The target was a rubrerythrin diiron-binding domain-containing protein from Nitrospirota.

Target sequence: MLTGKEDIVRAITEALALEKGTREFYQFAASKVKDKSAKDIFSVLRDMEERHMRYLDFLYLAVSEERDLLGYKDFSSSVTATHIESGVSARDAMKLFEEQEIKTAKDALKVAFRIEGQAHGLYMKLAETAADPEVTVIFEEMVAQELKHVEYLKDLEKMVK

Starting minibinder sequence: NNEDDEDLSPEEVEEILEKFKGKKYEDLSDEEFIMLERALRYIIKNGSIKDVIIVLRRLGIFF

Predicted structure:
Amino acid sequence: MLTGKEDIVRAITEALALEKGTREFYQFAASKVKDKSAKDIFSVLRDMEERHMRYLDFLYLAVSEERDLLGYKDFSSSVTATHIESGVSARDAMKLFEEQEIKTAKDALKVAFRIEGQAHGLYMKLAETAADPEVTVIFEEMVAQELKHVEYLKDLEKMVK
Amino acid sequence: NNEDDEDLSPEEVEEILEKFKGKKYEDLSDEEFIMLERALRYIIKNGSIKDVIIVLRRLGIFF
């Protein structure tokens, strides 16, 4: 049975892997679209996922016994990401994205809304099924952060009429 | 330059946290990261991961 910090570290690592995969997906998406507005939307979302990765680095640092801050500024660089935060594999997400015609900001918003909505659902499920109350708190924080992404997209949608 | 600060006081932690309000992640120096790390370690040692999360939200560095 894992106790104390081990479950917390595992949860932080899981969230970080999902955020990293999603950052990589948005970078990939930004590189594939020609429309400037669509590219900018994906780039902003990539940067938002980057900030989540930095946030999780600090959570890890807070619970970790590691003292070499300069060597661990980017804990996330050591984490392998295979899935995006919607729960699908990063490879499948990229393959499906290449099959779509993304020509406008509206097209980009549709993709982003689907991913961010599924991310909200995934983190809610992870929080709901966590056995450790401290792990629940971590996933509940991720739910709150993903809702801010949805609010950003809603604000953009108002501007893209 | 006080070298005996391995055990921060609650007042010292609050002083450190106040220095970071309004700062952005990308603008932090290595020295500032070390100070923040020490404050967060104090908080987890005397509380829980929830207390760390509340503090990080309060600072707004990542959001």
């Amino acid at each position: 049975m894992l106790t104390g910090k081990e479950d917390i570290v595992r949860a932080i690592t899981e969230a970080l892997a999902l955020e990293k995969g999603t950052r990589e997906f948005y970078q990939f998406a930004a590189s594939k679209v020609k429309d400037k507005s669509a590219k900018d939307i994906f780039s902003v979302l990539r940067d938002m996922e980057e900030r989540h990765m930095r946030y999780l680095d600090f959570l890890y640092l807070a619970v970790s016994e590691e003292r070499d801050l300069l060597g661990y500024k980017d804990f996330s660089s050591s984490v392998t990401a295979t899935h995006i935060e919607s729960g699908v594999s990063a490879r499948d997400a990229m393959k499906l994205f290449e099959e779509q015609e993304i020509k406008t900001a509206k097209d980009a918003l549709k993709v982003a809304f689907r991913i961010e909505g599924q991310a909200h659902g995934l983190y809610m499920k992870l929080a709901e099924t966590a056995a450790d109350p401290e792990v629940t708190v971590i996933f509940e924080e991720m739910v709150a952060q993903e809702l801010k992404h949805v609010e950003y997209l809603k604000d953009l949608e108002k501007m893209v009429k | 330059n006080n070298e005996d600060d391995e055990d921060l006081s609650p007042e010292e932690v609050e002083e450190i946290l106040e220095k970071f309000k309004g700062k952005k992640y990308e603008d932090l120096s290595d020295e500032e990261f070390i100070m923040l790390e020490r404050a967060l370690r104090y908080i987890i040692k005397n509380g829980s991961i929830k207390d760390v999360i509340i503090v990080l939200r309060r600072l707004g560095i990542f959001f």

All structures and changes in binding described here were predicted by computation, and none was confirmed by measurement.

The model indicated that I49K and I61D together weakened the interface. In binder helix 4, I49 had rested against target E134 and I138, whereas lysine met P133 instead. In the binder's tail, I61 had made a backbone hydrogen bond to target R51, while aspartate only grazed K148. The pose also shifted. Either new charge could have been responsible, and the starting design was kept.

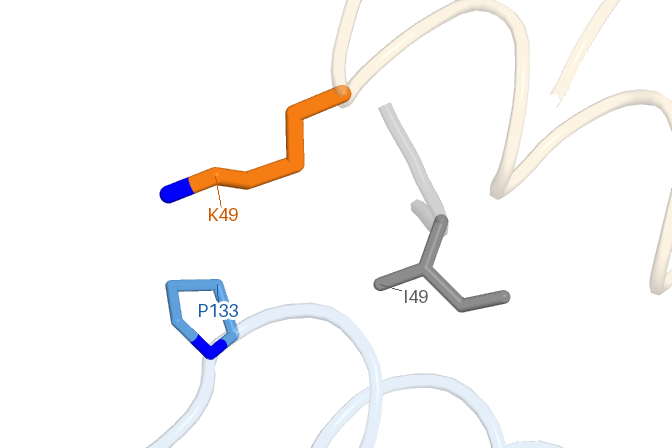
I49K near target P133, with the old binder laid onto the new pose; close-ups show old side chains in gray, new ones in orange and target residues in blue. Each close-up shows one of several predicted models, with close polar atoms joined by dashes; the text follows the consensus of the predictions, so the two can differ.

Bearing F33N, the binder was predicted to bind with about the same strength. The helix 3 phenylalanine had lain against target F58 and K73, and asparagine touched F58 and Y72. An aromatic ring seemed unnecessary here, but without a gain the replacement was not adopted.

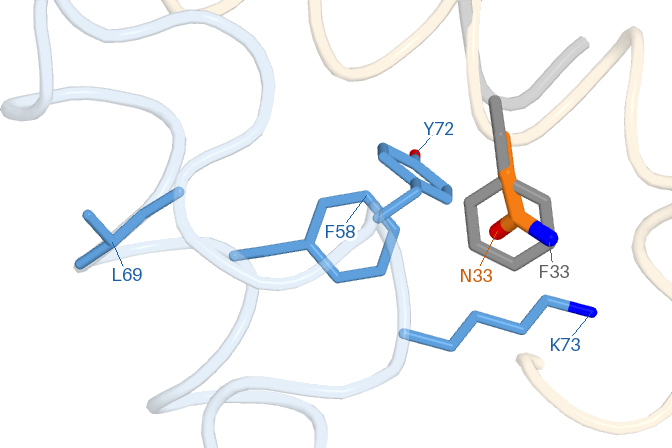
F33N with target F58, L69, Y72 and K73.

As a variant of the best design so far, P10E was modelled as a similarly effective binder. Neither proline nor glutamate at this helix 2 position made lasting contact with the target, which probably explained the indifference. Proline stayed.

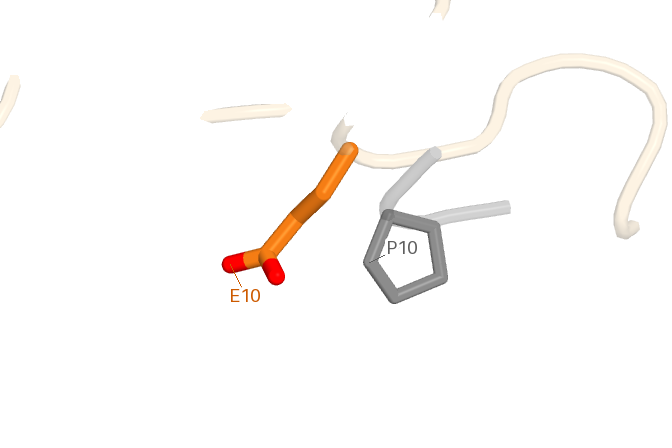
P10E, with no target residue close enough to be drawn.

With R57E, predicted binding suffered. R57, in binder helix 4, had formed a salt bridge with target E141, and the variant could not be placed reliably on the target. Reversing the charge likely turned an attraction into a repulsion, and arginine was retained.

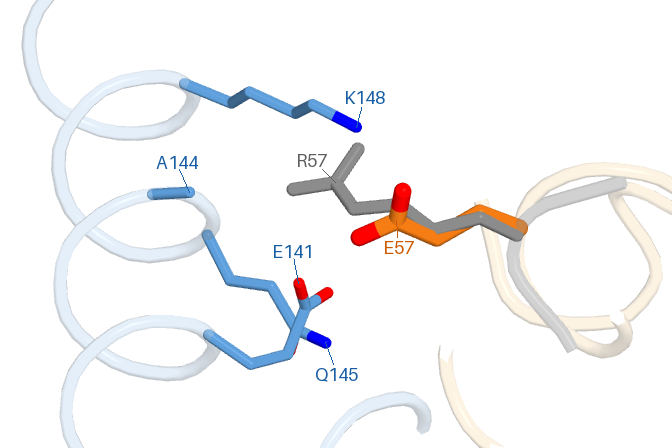
R57E with target E141, A144, Q145 and K148.

R41I yielded a binder expected to grip about as firmly as the best design so far. From helix 3, arginine had hydrogen-bonded to the backbone of target L61, S64 and E66, but also sat near the like charge of R67. Isoleucine instead leaned on target A62 and E65, while binder V52 lost touch with A62. New packing and relief from repulsion may have offset the lost bonds. The replacement was set aside.

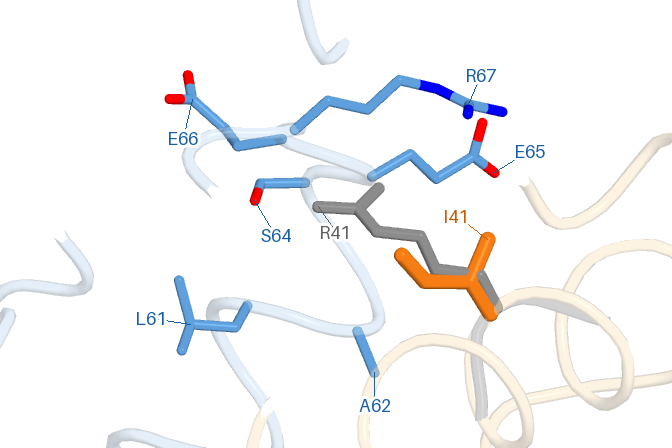
R41I with target L61, A62 and S64 through R67.

The model suggested that E26G weakened the interface. Glutamate in this binder loop had formed a salt bridge with target R51, while glycine made no stable contact. Binder R41 also lost its bond to the backbone of target E66. The missing charge pair was a plausible cause, though glycine can also loosen a loop. E26 remained.

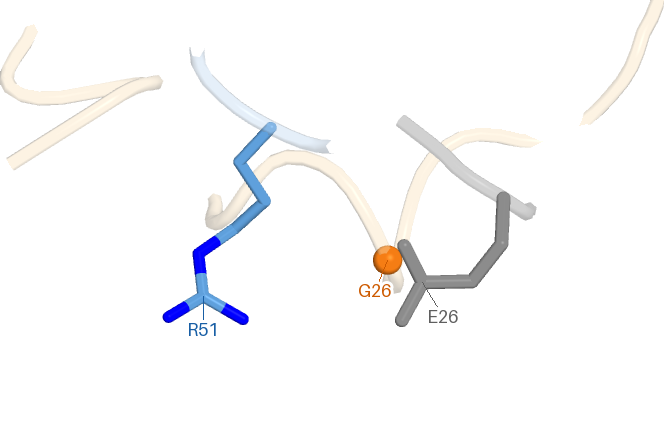
E26G with target R51.

Carrying R41T and F63Y, the binder was computed to bind with essentially unchanged strength. Threonine gave up arginine's bonds to the target backbone, but touched E65 and hydrogen-bonded to R67, which also gained a salt bridge with binder E37. At the binder's tip, F63 had contacted target Y55 and Q145, whereas tyrosine lay against K148. These exchanges seemed to balance, and neither replacement was kept.

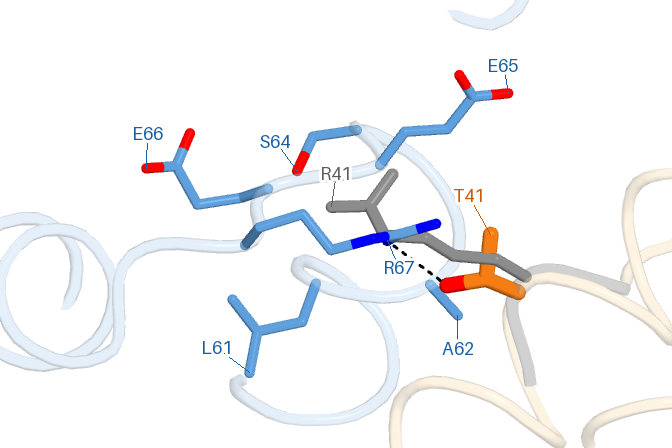
R41T with target L61, A62 and S64 through R67.

The variant combining I44F and F63Q was predicted to be a far stronger binder, and it became the best design so far. In helix 3, I44 had touched only target V63, but phenylalanine spread across K5, I8, A62 and V63. Q63 left the contacts with target Y55 and Q145 and merely brushed R51. A larger ring covering a mostly nonpolar patch was an appealing explanation, but the paired replacements could not be credited separately.

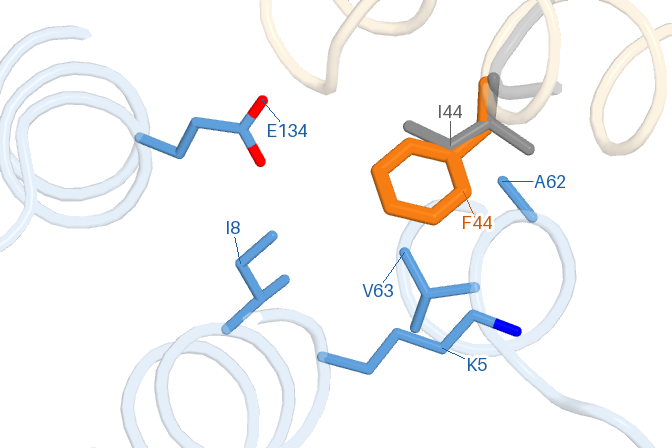
I44F with target K5, I8, A62, V63 and E134.

For L40K with R41E, predicted binding fell sharply. In helix 3, L40 had nestled against target F58 and A62, while R41 bonded to the backbone of S64 and E66. The variant had no dependable pose and was discarded. Lysine may have put a charge on a nonpolar surface, and glutamate may have been repelled by target E65 and E66, but their effects were inseparable.

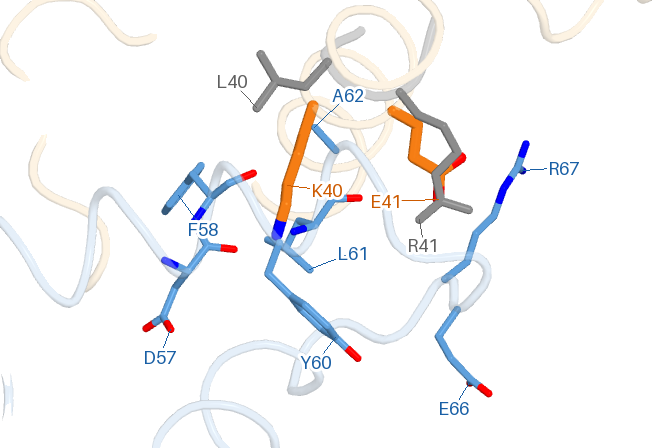
L40K and R41E laid onto the earlier design's pose, with target residues including F58, A62, E66 and R67.

F62I gave a binder modelled to grip more firmly, and it was carried forward. The tail phenylalanine had contacted target R51, R54, Y55 and F58, whereas isoleucine sat against Y55 and E141. Binder I49 and V52 now reached target L59, and binder I53 traded V137 for Y55. The smaller side chain may have let helix 4 settle more snugly, so the benefit perhaps lay with its neighbours.

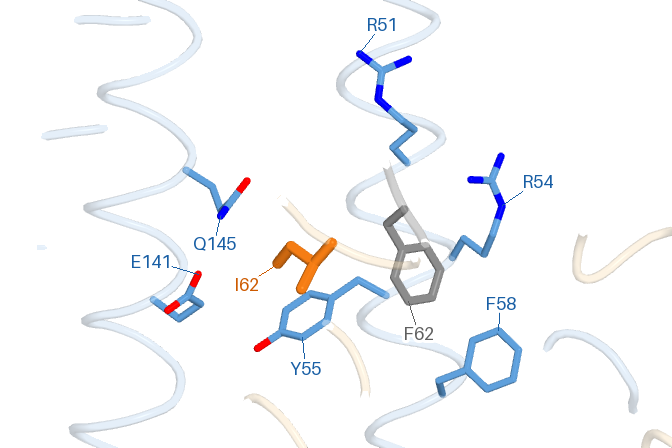
F62I with target R51, R54, Y55, F58, E141 and Q145.

According to the model, F33K left the interface about as strong as before. Phenylalanine had touched target F58, L61 and K73, while lysine held no persistent contact. As with F33N, the ring appeared dispensable, a reminder that touching the target need not mean contributing much. F33 was kept.

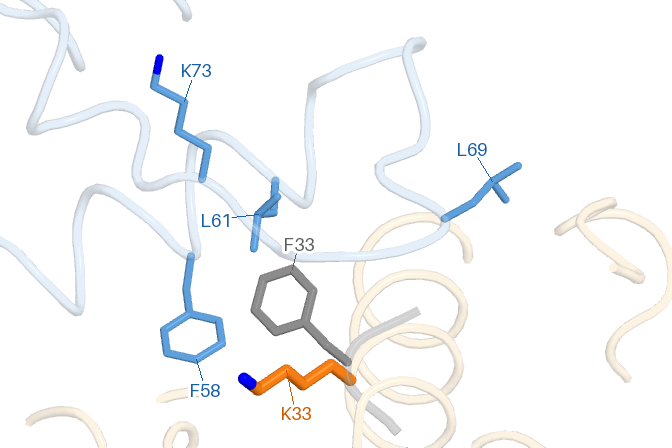
F33K with target F58, L61, L69 and K73.

Bearing Q63Y, the binder was expected to bind about equally well. By this stage, the terminal glutamine made a backbone hydrogen bond to target Q145 and rested on K148. Tyrosine preserved that bond and exchanged K148 for packing and a hydrogen bond with target R51. The new contacts brought no evident advantage, so glutamine stayed.

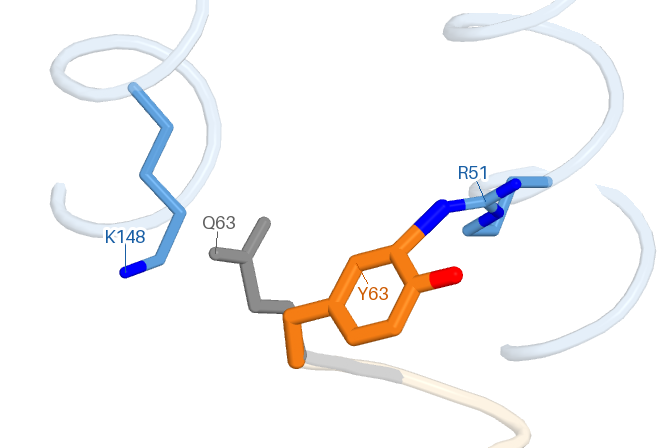
Q63Y with target R51 and K148.

As a variant of the best design so far, I61E was a much weaker binder in the prediction. The tail isoleucine had by then settled against target Y55 and F58, but glutamate found no stable partner. Binder I53, I62 and Q63 also lost contacts with target Y55, E141 and Q145, respectively. A carboxylate probably suited this aromatic surface poorly, costing the tail its anchor. The variant was dropped.

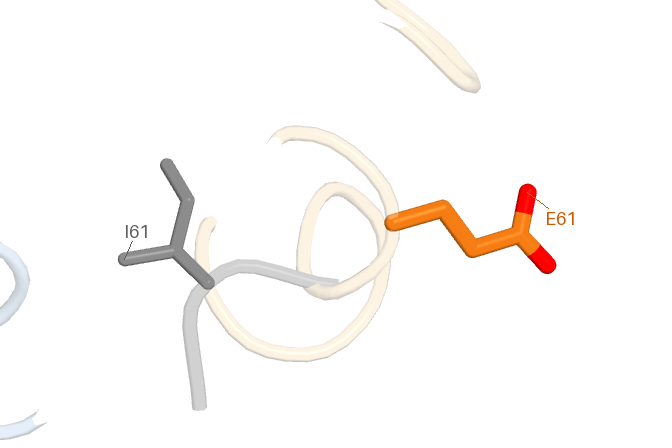
I61E, with the old binder laid onto the new pose and no target residue close enough to be drawn.

With F44L and I61A, computed binding suffered greatly. Binder F44 had covered target I8, A62 and V63, but leucine reached only V63. Alanine kept isoleucine's contact with target F58 and lost Y55, and the packing of helix 4 rearranged. Both replacements were nonpolar but smaller, suggesting that size mattered at one or both sites. Neither was adopted.

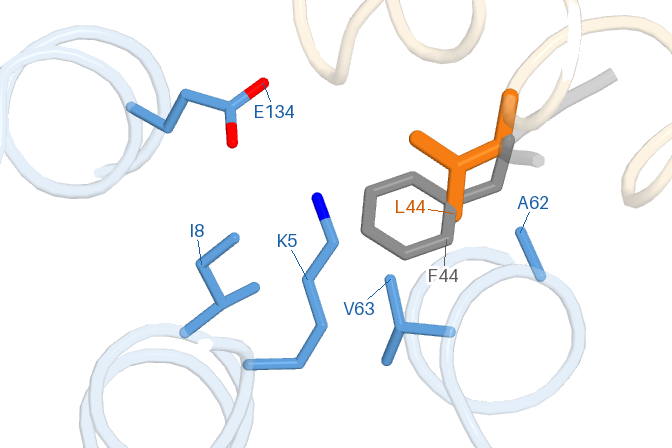
F44L with target K5, I8, A62, V63 and E134.

E37W with Q63D produced a binder predicted to hold on about as firmly. In helix 3, tryptophan kept glutamate's contacts with target L61 and L69, added E66 and hydrogen-bonded to the S64 backbone, though binder L40 lost target F58. D63 engaged target Q145 and K148 as glutamine had. The added bulk gave no net gain in this pairing, and the best design so far stood.

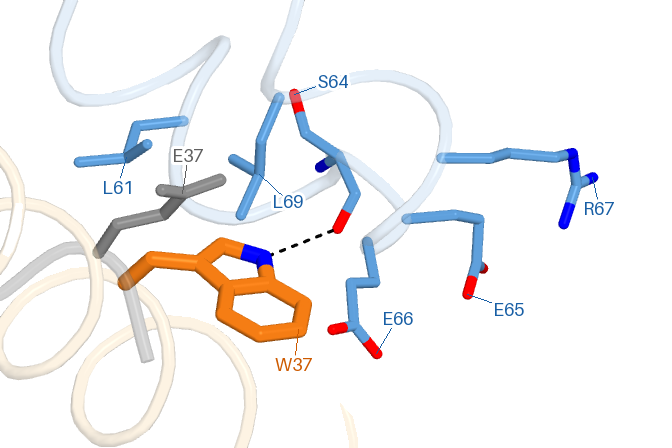
E37W with target L61, S64 through R67, and L69.

The model found that I49S greatly weakened the interface. Binder I49 had fitted among target L59, E134, V137 and I138. Serine kept the backbone bond to E134 and added another hydrogen bond to it, but lost the nonpolar partners, while binder L56 came away from L59. Polar bonding apparently could not repay the lost hydrophobic packing, and isoleucine was retained.

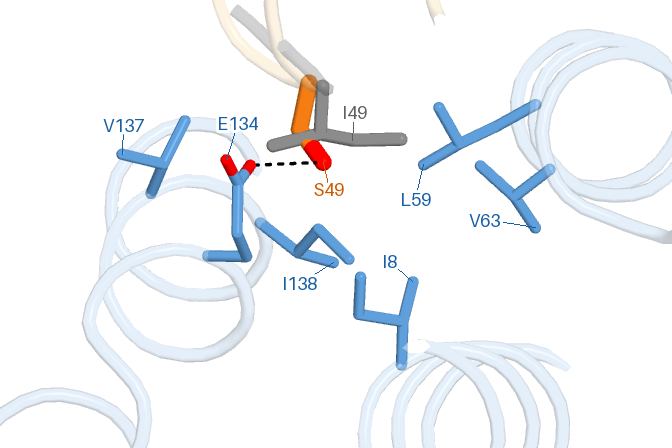
I49S with target I8, L59, V63, E134, V137 and I138.

Carrying E37A, the binder was predicted to bind more strongly, and it became the best design so far. Glutamate had touched target L61 and L69, whereas alanine touched only L69, and binder R41 gained a hydrogen bond to target S64. A small, neutral side chain may have freed the arginine or sat more comfortably by the leucine, though the contacts did not settle the cause.

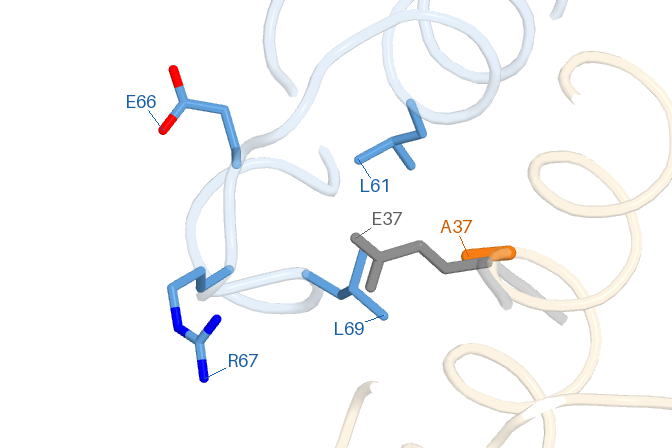
E37A with target L61, E66, R67 and L69.

As a variant of that design, I49H was modelled as a far weaker binder and was not kept. Histidine contacted target I8, E134 and I138 and hydrogen-bonded to E134, but gave up isoleucine's contacts with L59 and V137. Binder L40 and F44 also lost target A62 and I8, respectively. Together with serine, this suggested that the site preferred an aliphatic side chain to a polar one, whether small or large.

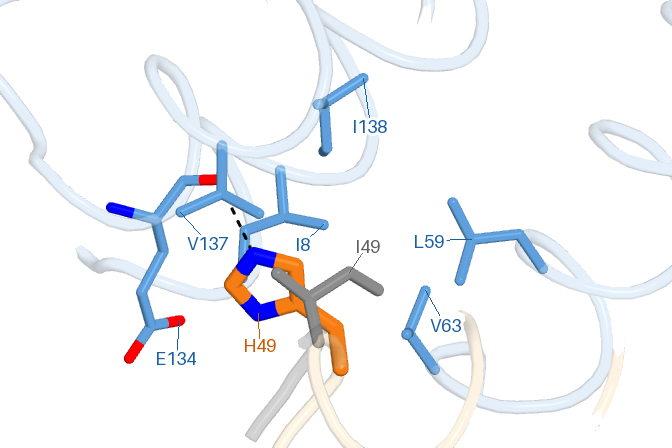
I49H with target I8, L59, V63, E134, V137 and I138.

The best design overall carried E37A, I44F, F62I and F63Q. It was predicted to bind far more strongly than the starting design, with a confidently modelled interface.

Final sequence: NNEDDEDLSPEEVEEILEKFKGKKYEDLSDEEFIMLARALRYIFKNGSIKDVIIVLRRLGIIQ

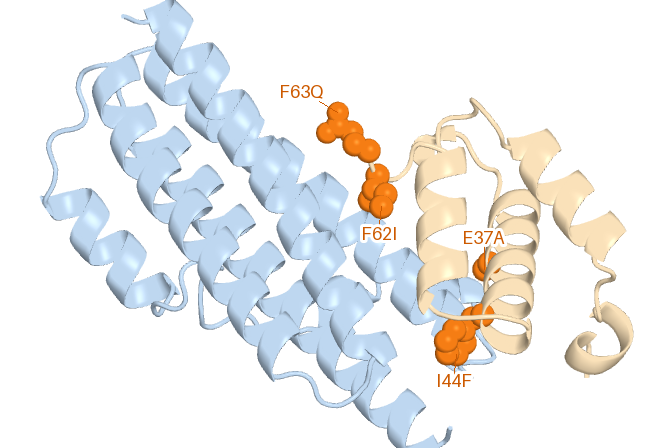
The final complex, with the target in pale blue, the binder in pale orange and side chains that differ from the start as orange spheres.

For this target, the predictions favored well-fitted nonpolar side chains across its helical face. The clearest cases were binder I49 among target L59, V137 and I138, and binder I61 against target Y55 and F58. Binder F44 over target I8, A62 and V63, and binder L40 on F58 and A62, also appeared valuable, although neither was changed alone. Bigger was not always preferred, since isoleucine beat phenylalanine at binder position 62 and alanine beat glutamate at 37.

The predictions also favored a positive charge at binder position 57, opposite target E141, and glutamate over glycine at 26, although its salt bridge to target R51 was not seen in the final model. Binder positions 10, 33 and 63 tolerated varied side chains, and 41 accepted neutral ones. The changes to avoid were polar or charged residues at 49, a negative charge at 57 or 61, shrinking 44 and 61 together, and combining lysine at 40 with glutamate at 41.